Designing a minibinder against a Mycobacteriaceae HNH endonuclease

Target, HNH endonuclease from Mycobacteriaceae: MNTVLYLSASGATYETDAYTPADITRLVRGHGLHSLSSSDLQFDFWFSPVLTGCQRRVNHVATELLLATTGFTPKDVPMLRGAVVVATHDGDGDLDGLSWQQLDALVARHRAVSKRDRKALRRRIARDARRHPVMDPAITPQAGRPHAPA

Starting binder: MKEEVVEIIMEAAERAAEFLDDELKERELKKVEQNLKFFLENGDDAMADEVEIVKLIAAQFAIILASTGNPEEAKKIVKEAMEELKEKEKEQ

Here is the predicted structure of the unmutated complex.
Amino acid sequence: MNTVLYLSASGATYETDAYTPADITRLVRGHGLHSLSSSDLQFDFWFSPVLTGCQRRVNHVATELLLATTGFTPKDVPMLRGAVVVATHDGDGDLDGLSWQQLDALVARHRAVSKRDRKALRRRIARDARRHPVMDPAITPQAGRPHAPA
Amino acid sequence: MKEEVVEIIMEAAERAAEFLDDELKERELKKVEQNLKFFLENGDDAMADEVEIVKLIAAQFAIILASTGNPEEAKKIVKEAMEELKEKEKEQ
Repeated sequence: MNTVLYLSASGATYETDAYTPADITRLVRGHGLHSLSSSDLQFDFWFSPVLTGCQRRVNHVATELLLATTGFTPKDVPMLRGAVVVATHDGDGDLDGLSWQQLDALVARHRAVSKRDRKALRRRIARDARRHPVMDPAITPQAGRPHAPA
Repeated sequence: MKEEVVEIIMEAAERAAEFLDDELKERELKKVEQNLKFFLENGDDAMADEVEIVKLIAAQFAIILASTGNPEEAKKIVKEAMEELKEKEKEQ
């Protein structure tokens, strides 16, 4: 078992298995793969740097967790988009699964984020969404509709 | 123009990586190179995201250098690269 933490763009959290970067690529469903590390270098946040359409939705849980585990401020933390996988690495730098203690630490760090910081980050995410609207398939004009009102 | 941005970021990454052990240096520089090549290959539709990917790369090196006891050098390298990128954006 090689447990990683899957954070969906909708805010759902799941434990799942991943053994290789290719497994992570399948989980994040994008092109290319990038990671950012927590400040103690124990946690690696994996995501696709290239996403299309509605996949570019900001992952608020993952971004809050990145905020909680780094020295960034709510205004400076990189906004993670799409599905995000949190893992660790072994002494050789190879992908490794999270221990129980590491999972508990991530939950504790996330819960410790202040209400002020959460609110500031939410406002930033909302502003991003207004400036970069995502074309939702349910909202995108369908072939049989003559004129969408907007 | 994308090529100039790639050069700026690769130079900053190489300078940051000089503070790392050989294995970590190779791993992190390979990530940077792969991400930048991907941006070059994906055309103009990825241009709006180019600055964000550059910021992600800079963020990773800032985290790594701070954790290795070089937080001031990390901030300097990242700040200089971001300033140079901003100057290139204004020239266009």

Every structure and ranking here is a prediction from a modeled interface, not a measurement.

1. What do L24→Q, A48→E and I57→F do to the starting binder, where I57 grazes target H34 and the other two make no lasting contact? The design ranks better and becomes the parent, the base for further swaps. F57 rests against target H34, Q24 brushes target L41 and E48 stays free, while K31 and Q60 lose contacts with target S35 and L36, respectively. An aromatic ring against histidine may explain the gain, though that swap is not tested alone.

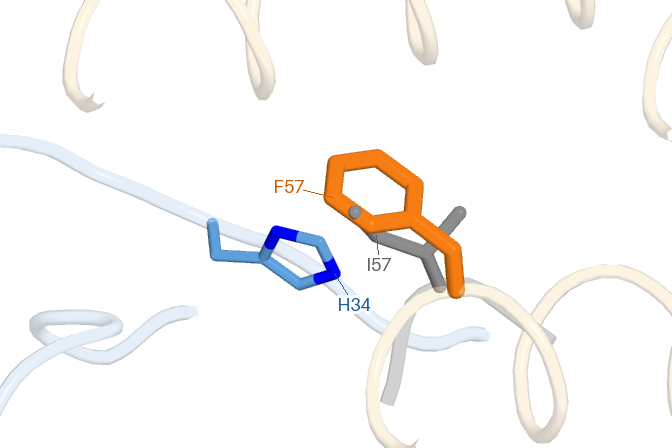
Binder I57→F beside target H34, with the old side chain gray, the new one orange and target residues blue. Only one of the repeated predictions is pictured each time, with dashes for its possible hydrogen bonds; the text follows the consensus of the predictions, so the two can differ.

2. Binder L56 lies against target F47 and P49, Q60 skims target H34, S35 and L36, and D45 and M47 have no steady partner. How do D45→I, M47→R, L56→M and Q60→I fare? They rank far worse, and the parent stays. The binder cannot be placed reliably, so disturbed packing at 56 or 60 is only a guess.

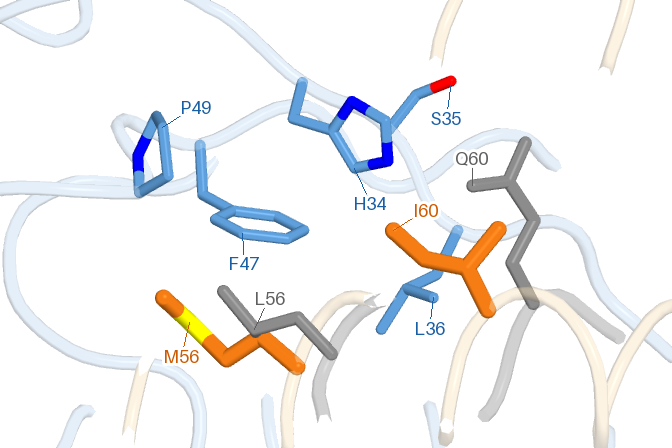
Binder L56→M and Q60→I with target H34, S35, L36, F47 and P49.

3. What about K31→T, F38→L, A46→L and S67→N, where K31 hydrogen-bonds to target S37, F38 meets target G32, A46 grazes target V50 and S67 touches target L41? This set ranks far worse and is dropped. Its pose is uncertain, though threonine may be too short to replace lysine's bond.

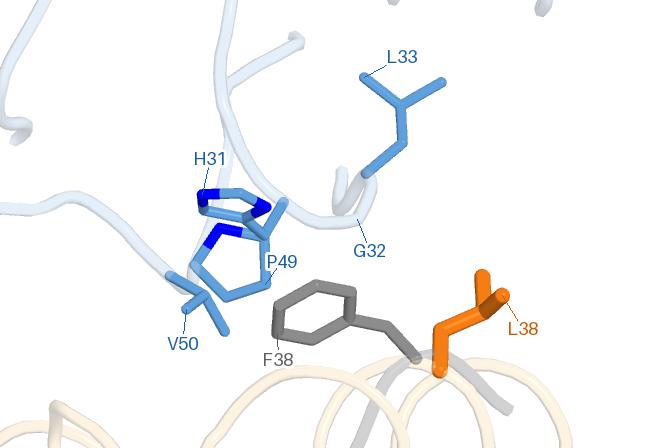
Binder F38→L with target H31, G32, L33, P49 and V50.

4. Binder R27 hydrogen-bonds to the backbone of target G91 and lies along target D92 and G93, while F38 meets target G32. What follows from R27→E with F38→L? The pair ranks worse and is left behind. No dependable pose emerges, but glutamate might repel target D92, and leucine offers less surface than a ring.

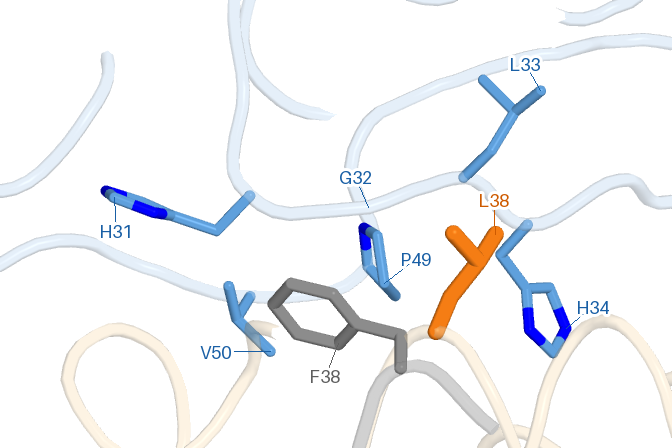
Binder F38→L, overlaid on the parent's pose, with target H31 to H34, P49 and V50.

5. Neither G43, in a binder loop, nor I53, in helix 3, steadily touches the target. Do G43→P and I53→T matter? They rank better, and both are kept. The new residues also lack steady contacts, while Q60 regains target L36 and L56 loses target P49. Proline may stiffen the loop, but the contacts do not explain the gain.

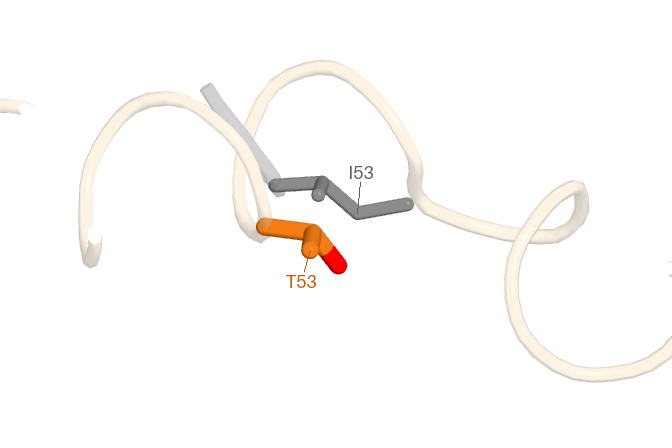
Binder I53→T, with no target residue near enough to draw.

6. Binder K30 bonds to the backbone of target D92 and pairs with target D94, D49 pairs with target R56, L56 contacts target H34 and F47, and F57 shares that histidine. Where do K30→R, D49→E, L56→T and F57→L lead? To a far worse rank, leaving the parent in place. There is no trustworthy pose. Charges are preserved, so altered reach or reduced nonpolar packing could be responsible.

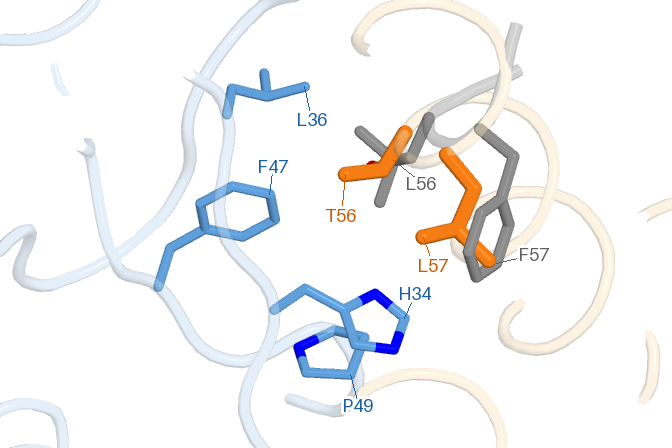
Binder L56→T and F57→L with target H34, L36, F47 and P49.

7. What does S67→E do alone, at a helix 3 position touching target L41? It ranks far worse and is discarded. The binder's placement is unresolved, but a larger, charged group may fit poorly between target L41 and the acidic D40. Crowding would also fit the asparagine tried in round 3.

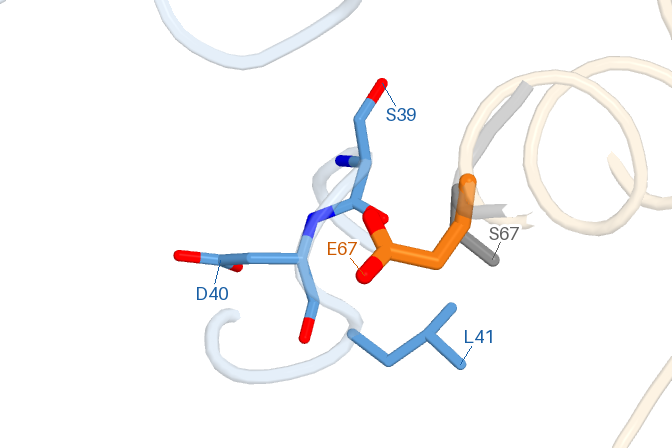
Binder S67→E with target S39, D40 and L41.

8. Binder R27 still lies along target G91 to G93, F38 contacts target H31, G32, P49 and V50, and N42 and E52 lack steady partners. How do R27→F, F38→Y, N42→S and E52→Y compare? They rank better, giving a new parent with a shifted pose. F27 settles against target L41 and H89, Y38 meets target L33 and W46, and S42 makes only glancing contacts. Y52 lies against target P49 and R81 and hydrogen-bonds to the backbone of target M79, while K31 regains a bond to target S35. The broader aromatic packing probably outweighs the contacts lost by Q24, F39 and I63, though no single swap can take the credit.

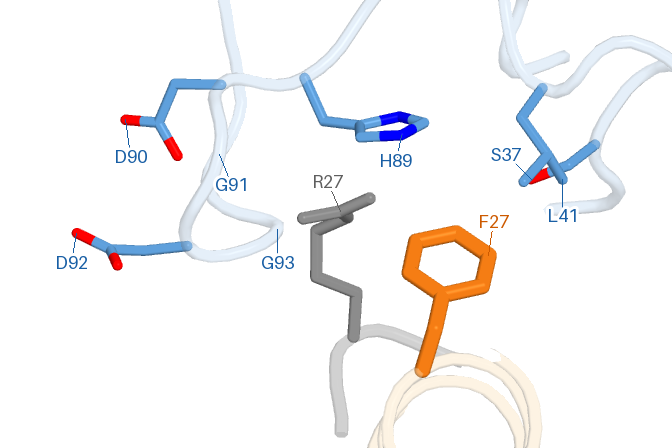
Binder R27→F with target S37, L41 and H89 to G93.

9. In binder helix 3, D49 touches target V50 and forms a salt bridge with target R56, while A59 sits against target P78. What comes of D49→Y and A59→L? The variant ranks far worse and is set aside. Tyrosine cannot keep the salt bridge and leucine may crowd its site, but no reliable pose shows which matters.

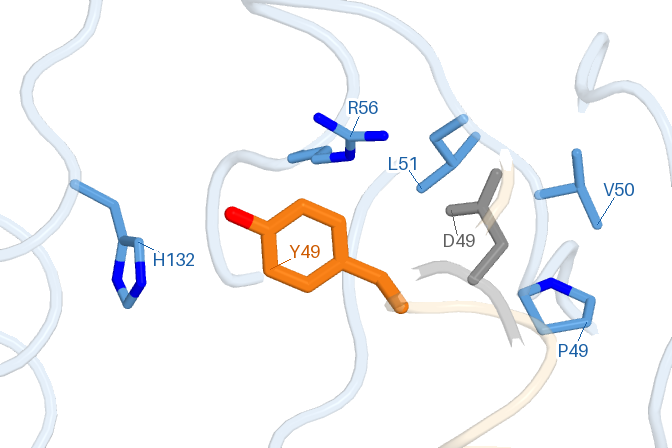
Binder D49→Y, overlaid on the parent's pose, with target P49, V50, L51, R56 and H132.

10. Binder F27 contacts target L41 and H89, Y38 target L33 and W46, D49 target V50 and R56, and L56 target H34 and F47. What if F27→Y, Y38→V, D49→P and L56→A arrive together? The rank is far worse, so none is kept. With the pose uncertain, plausible causes include smaller side chains at 38 and 56, the lost charge and a proline in a helix.

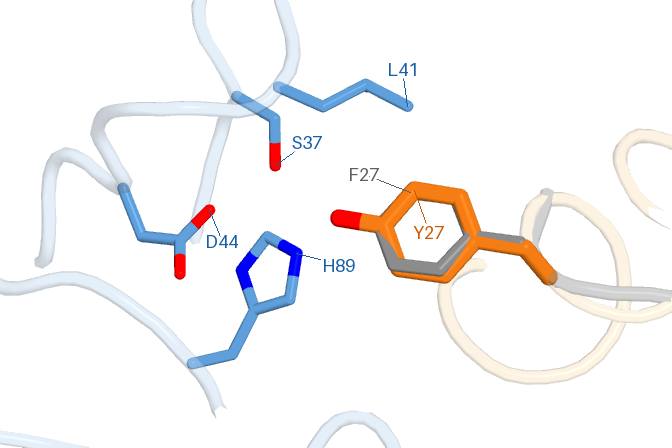
Binder F27→Y, overlaid on the parent's pose, with target S37, L41, D44 and H89.

11. How does the binder take P43→D, D49→P, A59→M and I63→F, when P43 touches target H31, D49 target V50 and R56, A59 target P78 and I63 target F72? It ranks far worse, and the parent stands. In a shifted pose, M59 reaches target L36, F47 and P78, and F63 spreads over a patch including target L66, T70 and F72. However, positions 43 and 49 disengage, K31 loses its bond to target S37, and Y52 loses target M79 and R81. The added bulk may gain local packing at the expense of polar contacts elsewhere.

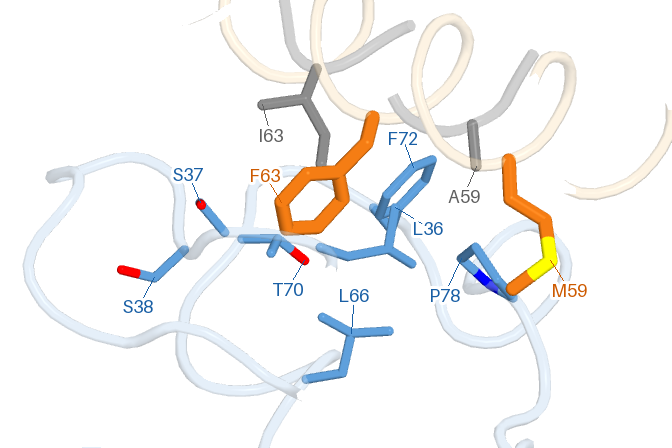
Binder I63→F and A59→M with target L36, S37, S38, L66, T70, F72 and P78.

12. Binder F27 still meets target L41 and H89, Y38 target L33 and W46, and D49 target V50 and R56. Do the conservative swaps F27→Y, Y38→F and D49→E make a difference? They rank far worse and are dropped. Y27 hydrogen-bonds to target S37 and H89 but leaves target L41, F38 keeps the same partners, and E49 forms no salt bridge. The missing bridge is a likely contributor, since every variant that replaces D49 ranks far worse, although always alongside other swaps.

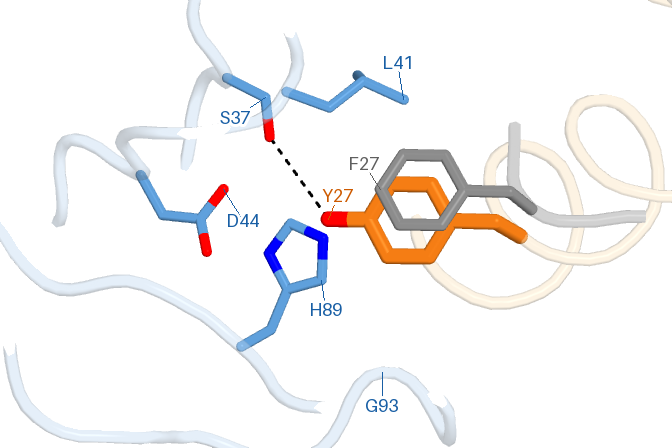
Binder F27→Y with target S37, L41, D44, H89 and G93.

13. What happens with D45→H and A46→S, at binder loop positions with no lasting target contact? The result ranks better and takes over as parent. H45 leans on target V50, and S46 brushes target R56. Binder F39 and E48 also engage that patch, while F27 trades target L41 for G93, K30 loses its bond to target D92 and P43 leaves target H31. A closer fit around the loop may account for the gain.

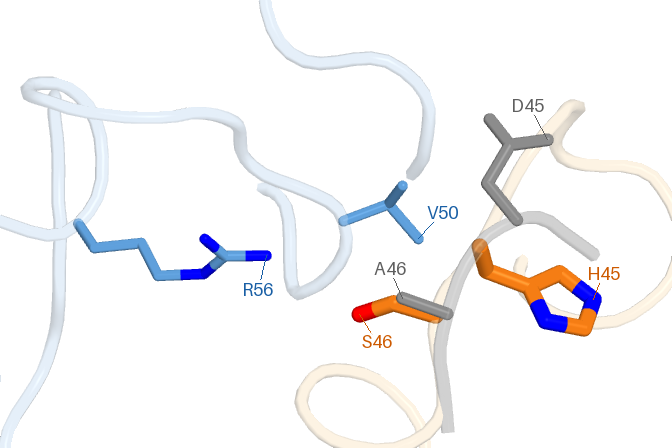
Binder D45→H and A46→S with target V50 and R56.

14. Binder L56 rests on target H34 and F47, and F57 on that same histidine. How do L56→V and F57→Y rank? Far worse, so neither carries forward. Both new residues keep those partners, but Y38 loses target W46. Valine is shorter and less suited to helices, which may loosen the fit, though the contacts hardly explain so large a drop.

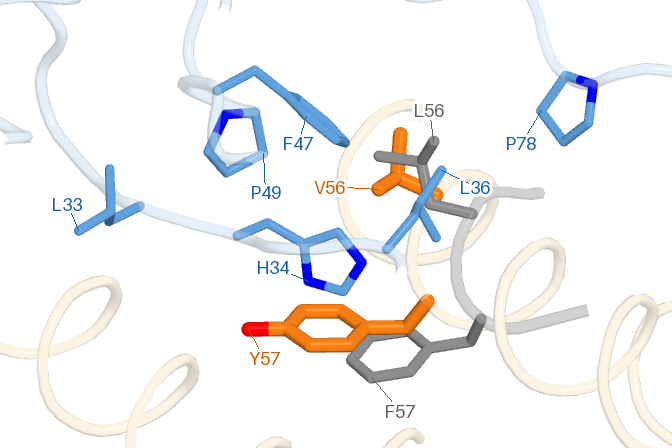
Binder L56→V and F57→Y with target L33, H34, L36, F47, P49 and P78.

15. What is the effect of E28→L, where the binder's helix 2 glutamate only grazes target L41? It ranks better and is kept. L28 has no steady target contact, but F27 moves from target G93 to S37 and L41, and K30 recovers its bond to the backbone of target D92. F39 and E48 lose their recent contacts. The benefit seems indirect, perhaps from a steadier helix or the removal of a charge near target L41.

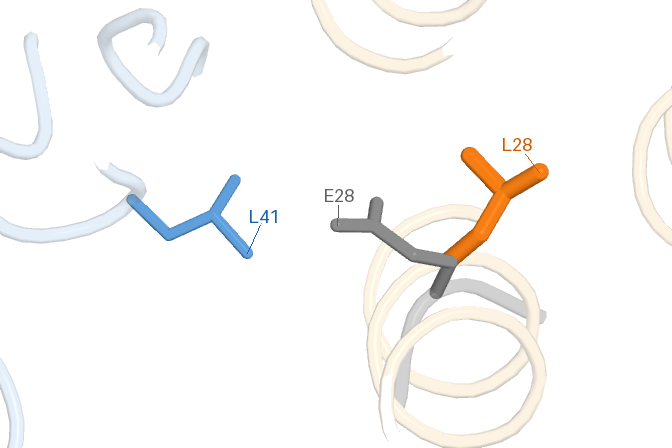
Binder E28→L beside target L41.

The best design comes from round 15 and ranks far better than the start, with a confidently predicted interface. It carries L24→Q, R27→F, E28→L, F38→Y, N42→S, G43→P, D45→H, A46→S, A48→E, E52→Y, I53→T and I57→F.

Final binder: MKEEVVEIIMEAAERAAEFLDDEQKEFLLKKVEQNLKYFLESPDHSMEDEVYTVKLFAAQFAIILASTGNPEEAKKIVKEAMEELKEKEKEQ

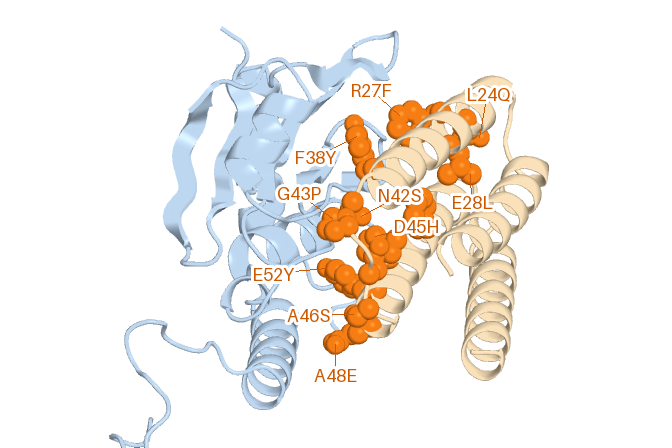
The final complex, with the target pale blue, the binder pale orange and side chains that differ from the start as orange spheres.

On binder helix 2, the predictions favor phenylalanine at 27 against target L41 and H89, and tyrosine at 38 against target L33 and W46. Between them, they favor leucine at 28 and retain polar partners: K30 for the backbone of target D92, K31 for target S35, S37 and D44, and N35 for target H34 and S35. In the loop, P43 and H45 cover target H31 and V50.

On helix 3, they favor aspartate at 49 for target R56, tyrosine at 52 for target P49 and M79, and leucine at 56 with phenylalanine at 57 around target H34. Q60 bonds to the backbone of target S37, while the nonpolar A59, A62 and I63 gather around target F72.

The predictions disfavor glutamate at binder position 67, and also sets of swaps that replace D49 or L56, remove the ring at 38 or enlarge A59. Only S67→E and E28→L are tested alone, so the other preferences are inferred from combined swaps and modeled contacts.